Designing a minibinder against a UspA domain-containing protein

How does a small protein grip a surface that mixes exposed backbone, oily side chains and charges? Backbone needs aligned hydrogen bonds, oily groups need cover, and charges need water or a partner. Here a 70-residue minibinder faces that problem on a UspA domain-containing protein. Every structure and every shift in binding below is computed, not measured.

Target sequence: MPPRILVPFDGSEPARAALEYAIELFPDGEFLALTVVDTDSQPVIPNAADEADEEFQEIREEADEQLSGAERIASEHGVSLEKRSRIGPPAQEIIDCAEEGAFDHVVMGSRGRSGVTRLLLGSVAETVVRHSPVPVTVVR

Starting binder: PSLIDYAREAYRKGWNMLIEIPEGILYIYDKKENKLYVVEDGEMREVEKSEPELLDLIRVFGKDEEELLQ

Co-folded model of the target and the binder:
């Protein structure tokens, strides 16, 4: 069975590198790009938000723009890509998605700390590594 | 073996990894032995415990195994 690979994607250079590496690592893989719109970066996200809500539409548009970047990368490499968006704390939503979707692996980007000698992961990547139900590859 | 060959093998074993793409360095965490390996220039070696920044990787990757090295 082909591996199912979860790739968190926010359009950043580390996220792009992670997706490209995942495709190289798993040429026959099934990829899902997950964008998480962080609640702390948005003005208001009610728990029972109406889908017609103007702020909710802006969040969906941001997520769609990020995911279009992932689709372009997948198309350039000739692979199919599933796309999904969530609203909430990034690390928790990634972990929840990995639990729900029967993924085999998470491949995610991480910006390293300042300075070339640091090996520490970013806070989201570290949290995902610590709590993911499946193995994680961090790309930087 | 190539760096990708090592990464695929670690994937089959269910191990966590860190890849530093500009440097071409792959870190592989062996969860059964609680050990960190580094792959560079087509060679794999066990990371020495005297490398203090790498202790943080072992702690992060090995949270569900043994905690910290003494």
């Amino acid at each position: 069975m082909p591996p199912r690979i979860l790739v968190p994607f926010d359009g950043s250079e580390p996220a792009r590198a992670a997706l490209e590496y995942a495709i190289e690592l798993f040429p026959d893989g099934e990829f899902l790009a997950l964008t998480v719109v962080d609640t702390d970066s948005q003005p208001v996200i009610p728990n029972a938000a109406d889908e017609a809500d103007e702020e909710f539409q802006e969040i969906r548009e941001e997520a769609d723009e990020q995911l279009s970047g992932a689709e372009r990368i997948a198309s350039e490499h000739g692979v199919s890509l599933e796309k999904r968006s969530r609203i909430g704390p990034p690390a928790q939503e990634i972990i929840d998605c990995a639990e729900e979707g029967a993924f085999d692996h998470v491949v995610m980007g991480s910006r390293g700390r300042s300075g070339v000698t640091r090996l520490l992961l970013g806070s989201v990547a570290e949290t995902v590594v610590r709590h993911s139900p499946v193995p994680v590859t961090v790309v930087r | 073996p190539s760096l990708i060959d090592y990464a695929r093998e670690a994937y089959r074993k269910g191990w966590n990894m860190l890849i530093e793409i500009p440097e071409g360095i792959l870190y592989i965490y062996d969860k059964k032995e609680n050990k960190l390996y580094v792959v560079e220039d087509g060679e794999m070696r066990e990371v020495e415990k005297s490398e203090p920044e790498l202790l943080d990787l072992i702690r992060v990757f090995g949270k569900d195994e043994e905690e910290l090295l003494q």

Each variant is made from the parent, the best design so far. Target residues are labelled as such; all others belong to the binder.

Variant 1. Y11, in the first helix, rests against target F26, D104 and H105, while Y27 grazes target L119. Does Y11R+Y27F leave binding intact? Result: Yes, predicted binding is essentially untouched, and the parent stays. R11 keeps target F26 and hydrogen-bonds to the backbone of target L25, while F27 settles against target L119. Gains may offset losses.

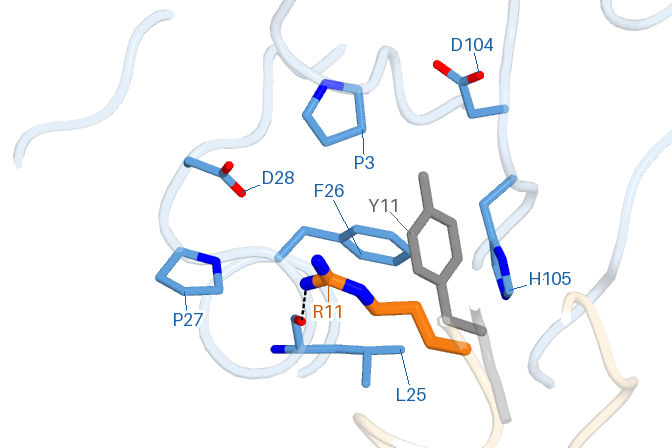
Y11R with target L25, F26, D104 and H105; old side chains are gray, new ones orange and target residues blue. Here and below, any dashes link polar atoms that lie close in one sampled model; the text goes by what most predictions agree on, which may be fewer bonds.

Variant 2. R8 hydrogen-bonds to the target backbone at E24 and L25, as N16 does at target V136. Should you worry that R8A+N16Y might wreck binding? Result: Yes, binding is predicted to worsen greatly. A8 hardly reaches target L25, and Y16 lies against target V129, P135 and V136. The new packing probably cannot repay the hydrogen bonds lost at both positions.

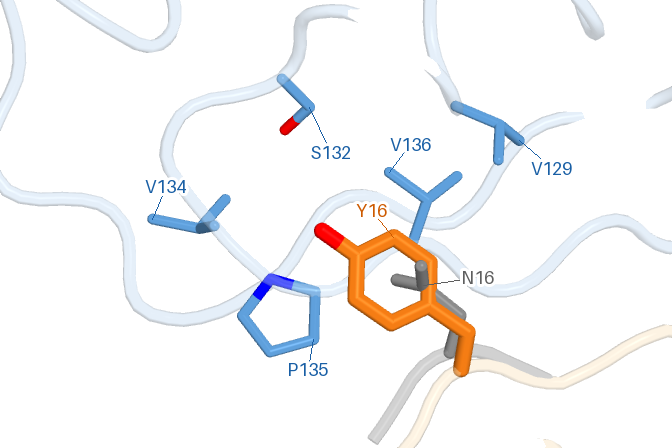
N16Y with target V129, P135 and V136.

Variant 3. I21, on the first strand, touches target Y21 and V139 and pairs with the backbone of target R140. E53, in the second helix, touches target T117. How would you describe the impact of I21L+E53D? Result: Positive, by prediction, and this becomes the parent. L21 keeps the same partners, while the shorter D53 adds a hydrogen bond to target T117. That bond or a better leucine fit could explain the gain.

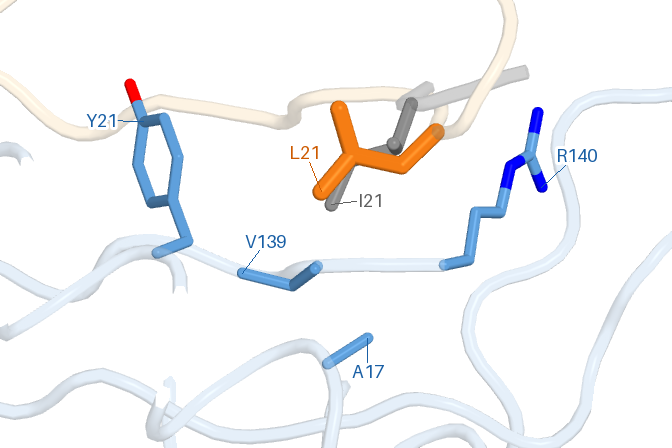
I21L with target Y21, V139 and R140.

Variant 4. R8 still bonds to the target backbone, and K63, in a loop, leans on target R130. Is R8K+K63M neutral for binding? Result: No, it is computed to be highly detrimental. K8 touches target L25 without arginine's hydrogen bonds, and M63 finds no lasting partner. Lysine may give up those bonds while offering little packing in return, though its effect is not isolated.

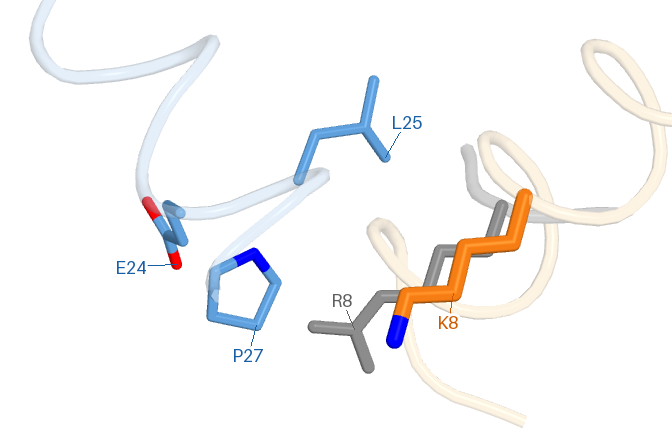
R8K with target E24, L25 and P27.

Variant 5. L21 meets target Y21, V139 and R140, whereas P22 has no stable contact. How would L21P+P22A change engagement with the target? Result: It weakens modelled engagement. P21 retains only target V139, and A22 stays uninvolved. Proline lacks a backbone amide hydrogen and suits strands poorly, which probably explains the lost pairing with target R140.

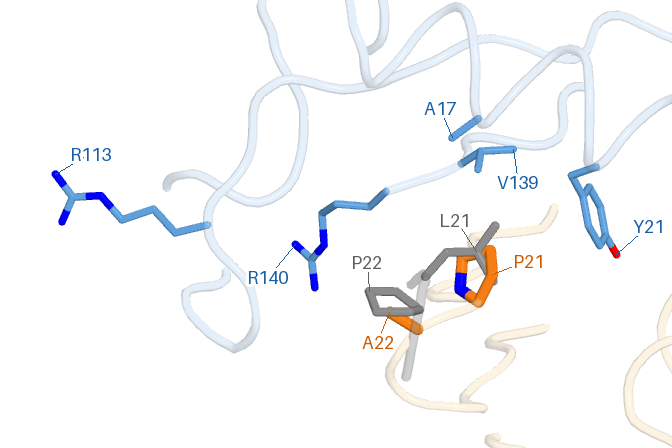
L21P+P22A with target Y21, V139 and R140.

Variant 6. Y11 lies across target F26, D104 and H105, and Y27 touches target L119. Does Y11E+Y27W leave binding intact? Result: No, it impairs predicted binding. W27 keeps its partner, but E11 loses target D104. A carboxylate may be unwelcome near that aspartate, and it offers less packing surface than a ring.

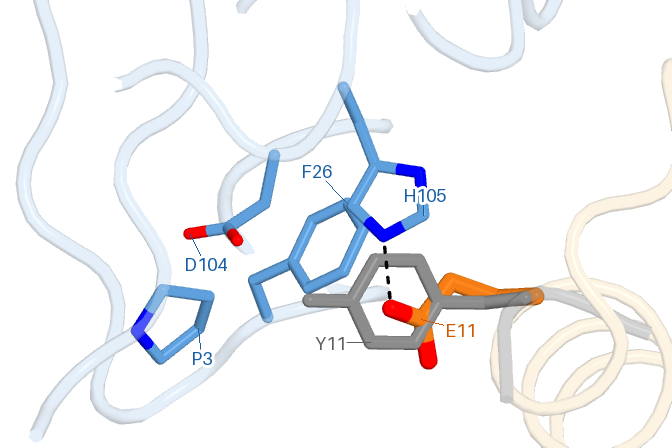
Y11E with target F26, D104 and H105.

Variant 7. L18, on the first strand, nestles among target L121, V138 and R140, and D53 hydrogen-bonds to target T117. Should you fear for binding with L18H+D53L? Result: Yes, it is predicted to fall sharply. H18 loses target L121, while L53 gives up the hydrogen bond and only brushes target L119. Each side chain plausibly has the less suitable polarity for its surroundings.

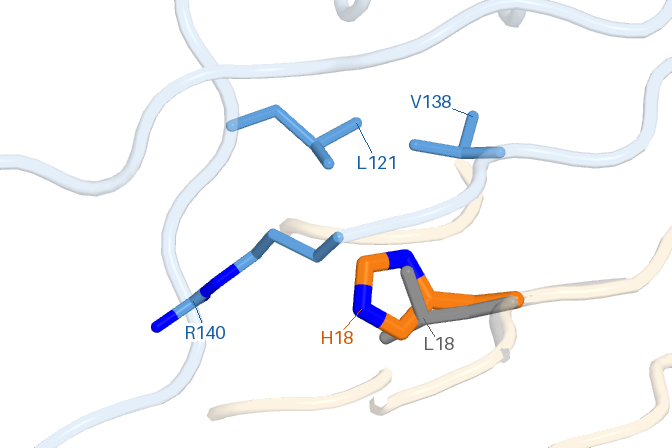
L18H with target L121, V138 and R140.

Variant 8. L21 sits against target Y21 and V139, and L54 against target L119. What is the impact of L21E+L54E on binding? Result: Negative, according to the prediction. E21 keeps the backbone bond to target R140 but loses the packing, and E54 has no regular partner. Both charges probably prefer water to these oily surfaces.

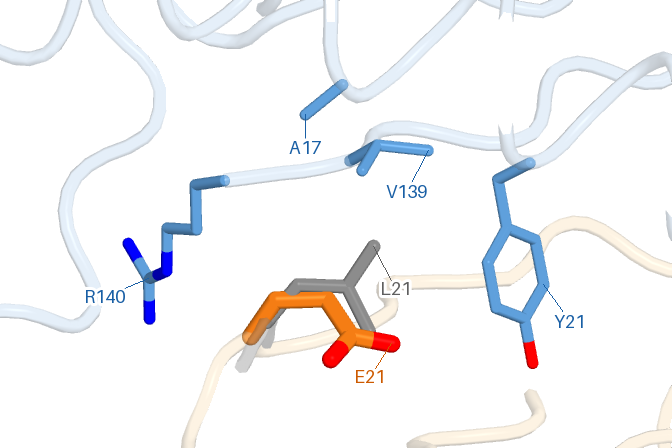
L21E with target Y21, V139 and R140.

Variant 9. K63 touches target R130, while E67, in the third helix, makes no lasting contact. Is K63F+E67Y a neutral change? Result: No, it is predicted to be detrimental. Neither ring engages the target steadily, and V60 loses target E126 and V129. The rings appear to add bulk without useful packing, though the contacts do not settle the cause.

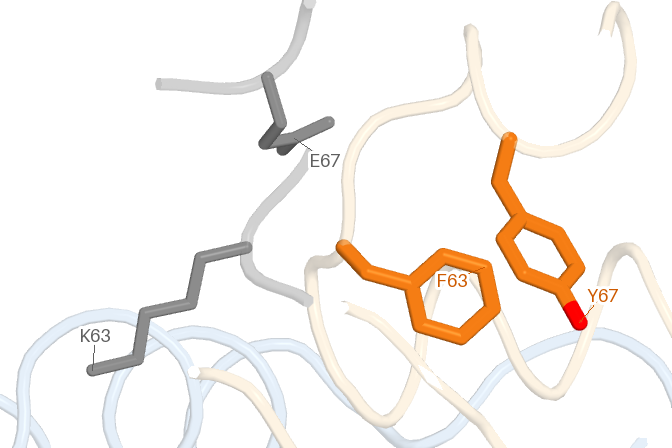
K63F+E67Y, with the old binder laid onto the new pose and no target residue close enough to draw.

Variant 10. R8 hydrogen-bonds to target E24 and L25, and K63 rests on target R130. How would R8L+K63A change engagement? Result: It strengthens predicted engagement, and both changes carry forward. L8 covers target L25 and F26, A63 has no steady partner, and R59 gains a salt bridge to target E126. Hydrophobic packing may more than replace arginine's bonds. Positions 60 and 63 shed the same contacts as in variants 4 and 9, so those losses alone cannot explain the earlier setbacks.

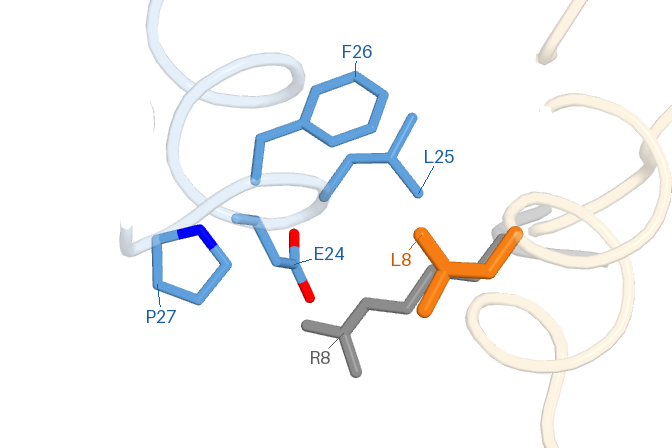
R8L with target E24, L25 and F26.

Variant 11. Y11 contacts target F26, D104 and H105. M17 touches target T137 and pairs with the target backbone at V136 and V138. Does Y11L+M17H leave binding intact? Result: No, modelled binding suffers. H17 keeps its partners and adds hydrogen bonds to target Y21 and T137, while L11 loses target D104. The new bonds may not cover the cost of stripping water from histidine or removing tyrosine's ring.

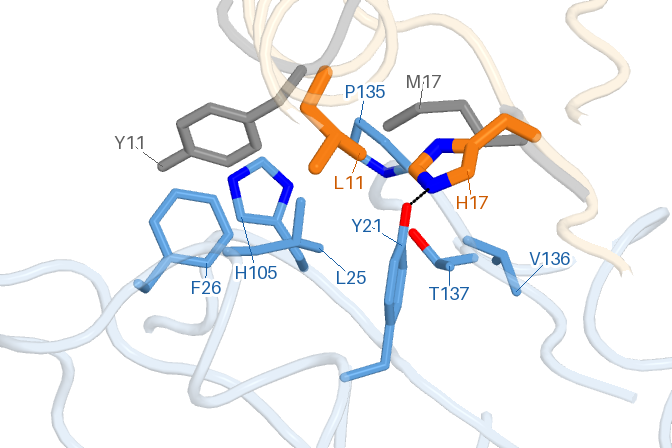
Y11L+M17H with target Y21, F26, H105 and T137.

Variant 12. L8 covers target L25 and F26, while the loop residue W15 skims target H105 and P135. Should you worry about L8F+W15F? Result: No, it is expected to enhance binding, and it becomes the parent. Both phenylalanines keep their predecessors' contacts, and E20 gains a salt bridge to target R118. A ring at position 8 may fill the oily patch better, but either change could be responsible.

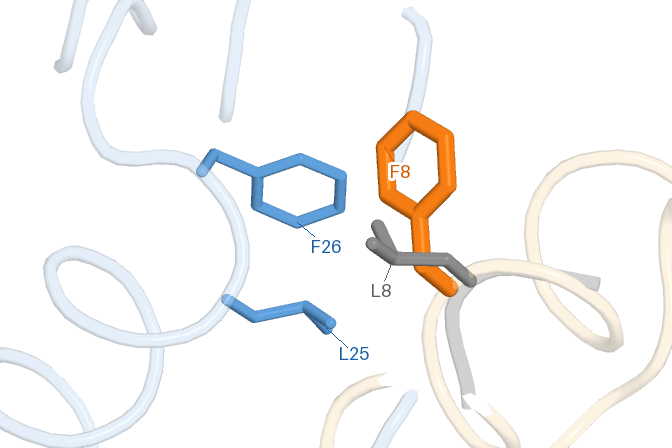
L8F with target L25 and F26.

Variant 13. Y11 still rests on target F26, D104 and H105, while R59 touches target L120 and bonds to target E126 and R130. How would you describe the impact of Y11K+R59K? Result: Strongly negative, as computed. The binder shifts, K11 moves to target S132, V134 and P135, and I4 and F8 lose contacts. K59 keeps its bonds but leaves target L120. Losing the tyrosine may unseat the first helix, although arginine there is tolerated in variant 1.

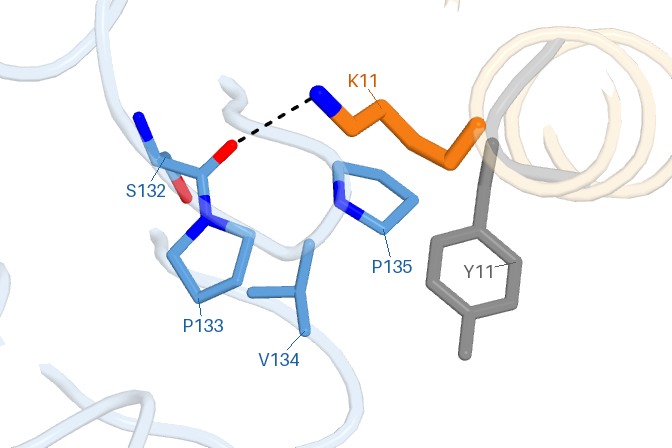
Y11K with target S132, V134 and P135, the old binder laid onto the new pose.

Variant 14. L18 touches target V138 and R140. E20 forms a salt bridge with target R118 and lies against target L119 and R140. Is L18Y+E20D neutral? Result: Yes, roughly neutral in the prediction, so the parent stays. Y18 adds contacts with target L119 and L121, and D20 bridges both target arginines. Extra polar contacts may merely replace bonds to water.

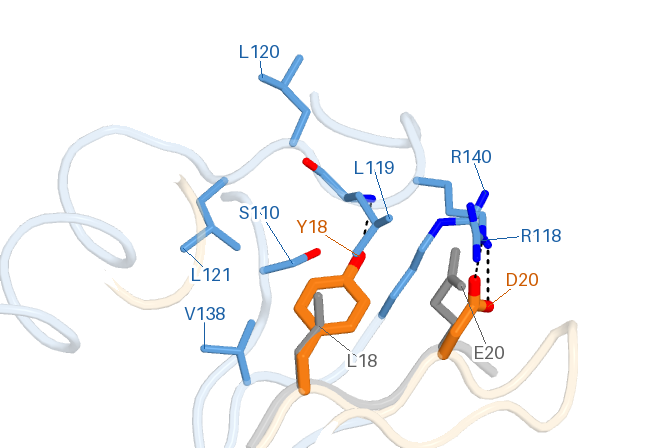
L18Y+E20D with target R118, L119, L121 and R140.

Variant 15. A7 sits against target L25, and the loop residue K32 has no consistent contact. How would A7L+K32E change engagement? Result: It greatly weakens predicted engagement. L7 still touches target L25 and E32 remains uninvolved, but I4 loses target Y21 and E24. The larger leucine may wedge the helix away, though the charge reversal could also matter.

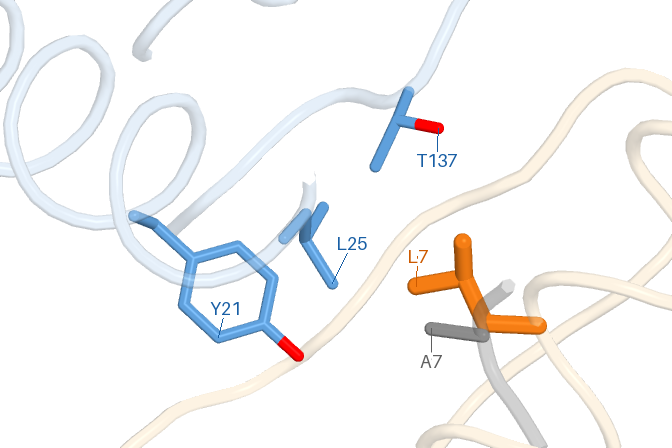
A7L with target Y21, L25 and T137.

Variant 16. E20 pairs with the charge of target R118, and L21 with the backbone of target R140. Does E20D+L21E leave binding intact? Result: No, it is predicted to impair binding. D20 bridges to target R140 instead, and E21 touches target Y21 but loses the backbone bond. Since E20D is tolerated in variant 14 and L21E accompanies a decline in variant 8, glutamate at 21 is the likelier cause.

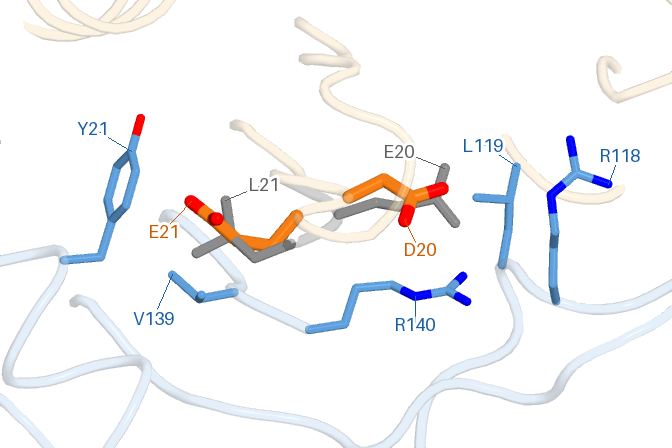
E20D+L21E with target Y21, R118 and R140.

The best design is variant 12, which carries R8F+W15F+I21L+E53D+K63A relative to the start and is predicted to bind far better.

Final binder: PSLIDYAFEAYRKGFNMLIELPEGILYIYDKKENKLYVVEDGEMREVEKSEPDLLDLIRVFGADEEELLQ

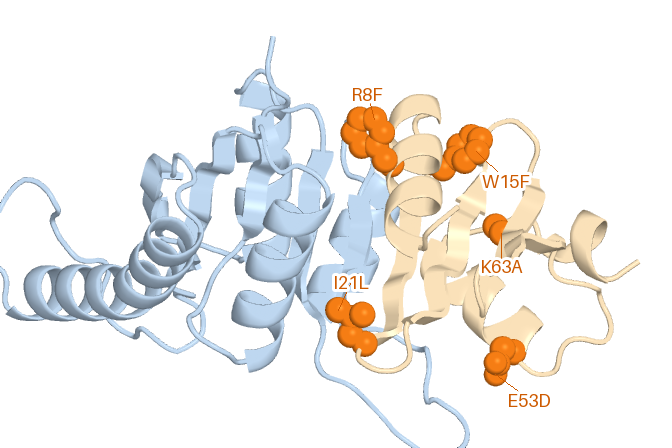
The final complex, with the target pale blue, the binder pale orange and side chains that differ from the start as orange spheres.

What does this target want? The predictions favor a binder strand that pairs with the target backbone at V136, V138 and R140, with methionine at 17, leucine or tyrosine at 18, aliphatic side chains at 19 and 21, and an acid at 20 near the target arginines. On the first helix they favor a small residue at 7, a large hydrophobic one at 8 against target L25 and F26, and tyrosine at 11. In the favored second helix, L57 and V60 cover the target's leucine-rich loop, while D53 and R59 meet opposite charges on target R118 and E126.

Because the changes come in pairs, these preferences remain inferences. With that caution, the predictions argue against proline or glutamate at 21, histidine at 17 or 18, bulk at 7, alanine or lysine at 8, and glutamate, leucine or lysine at 11.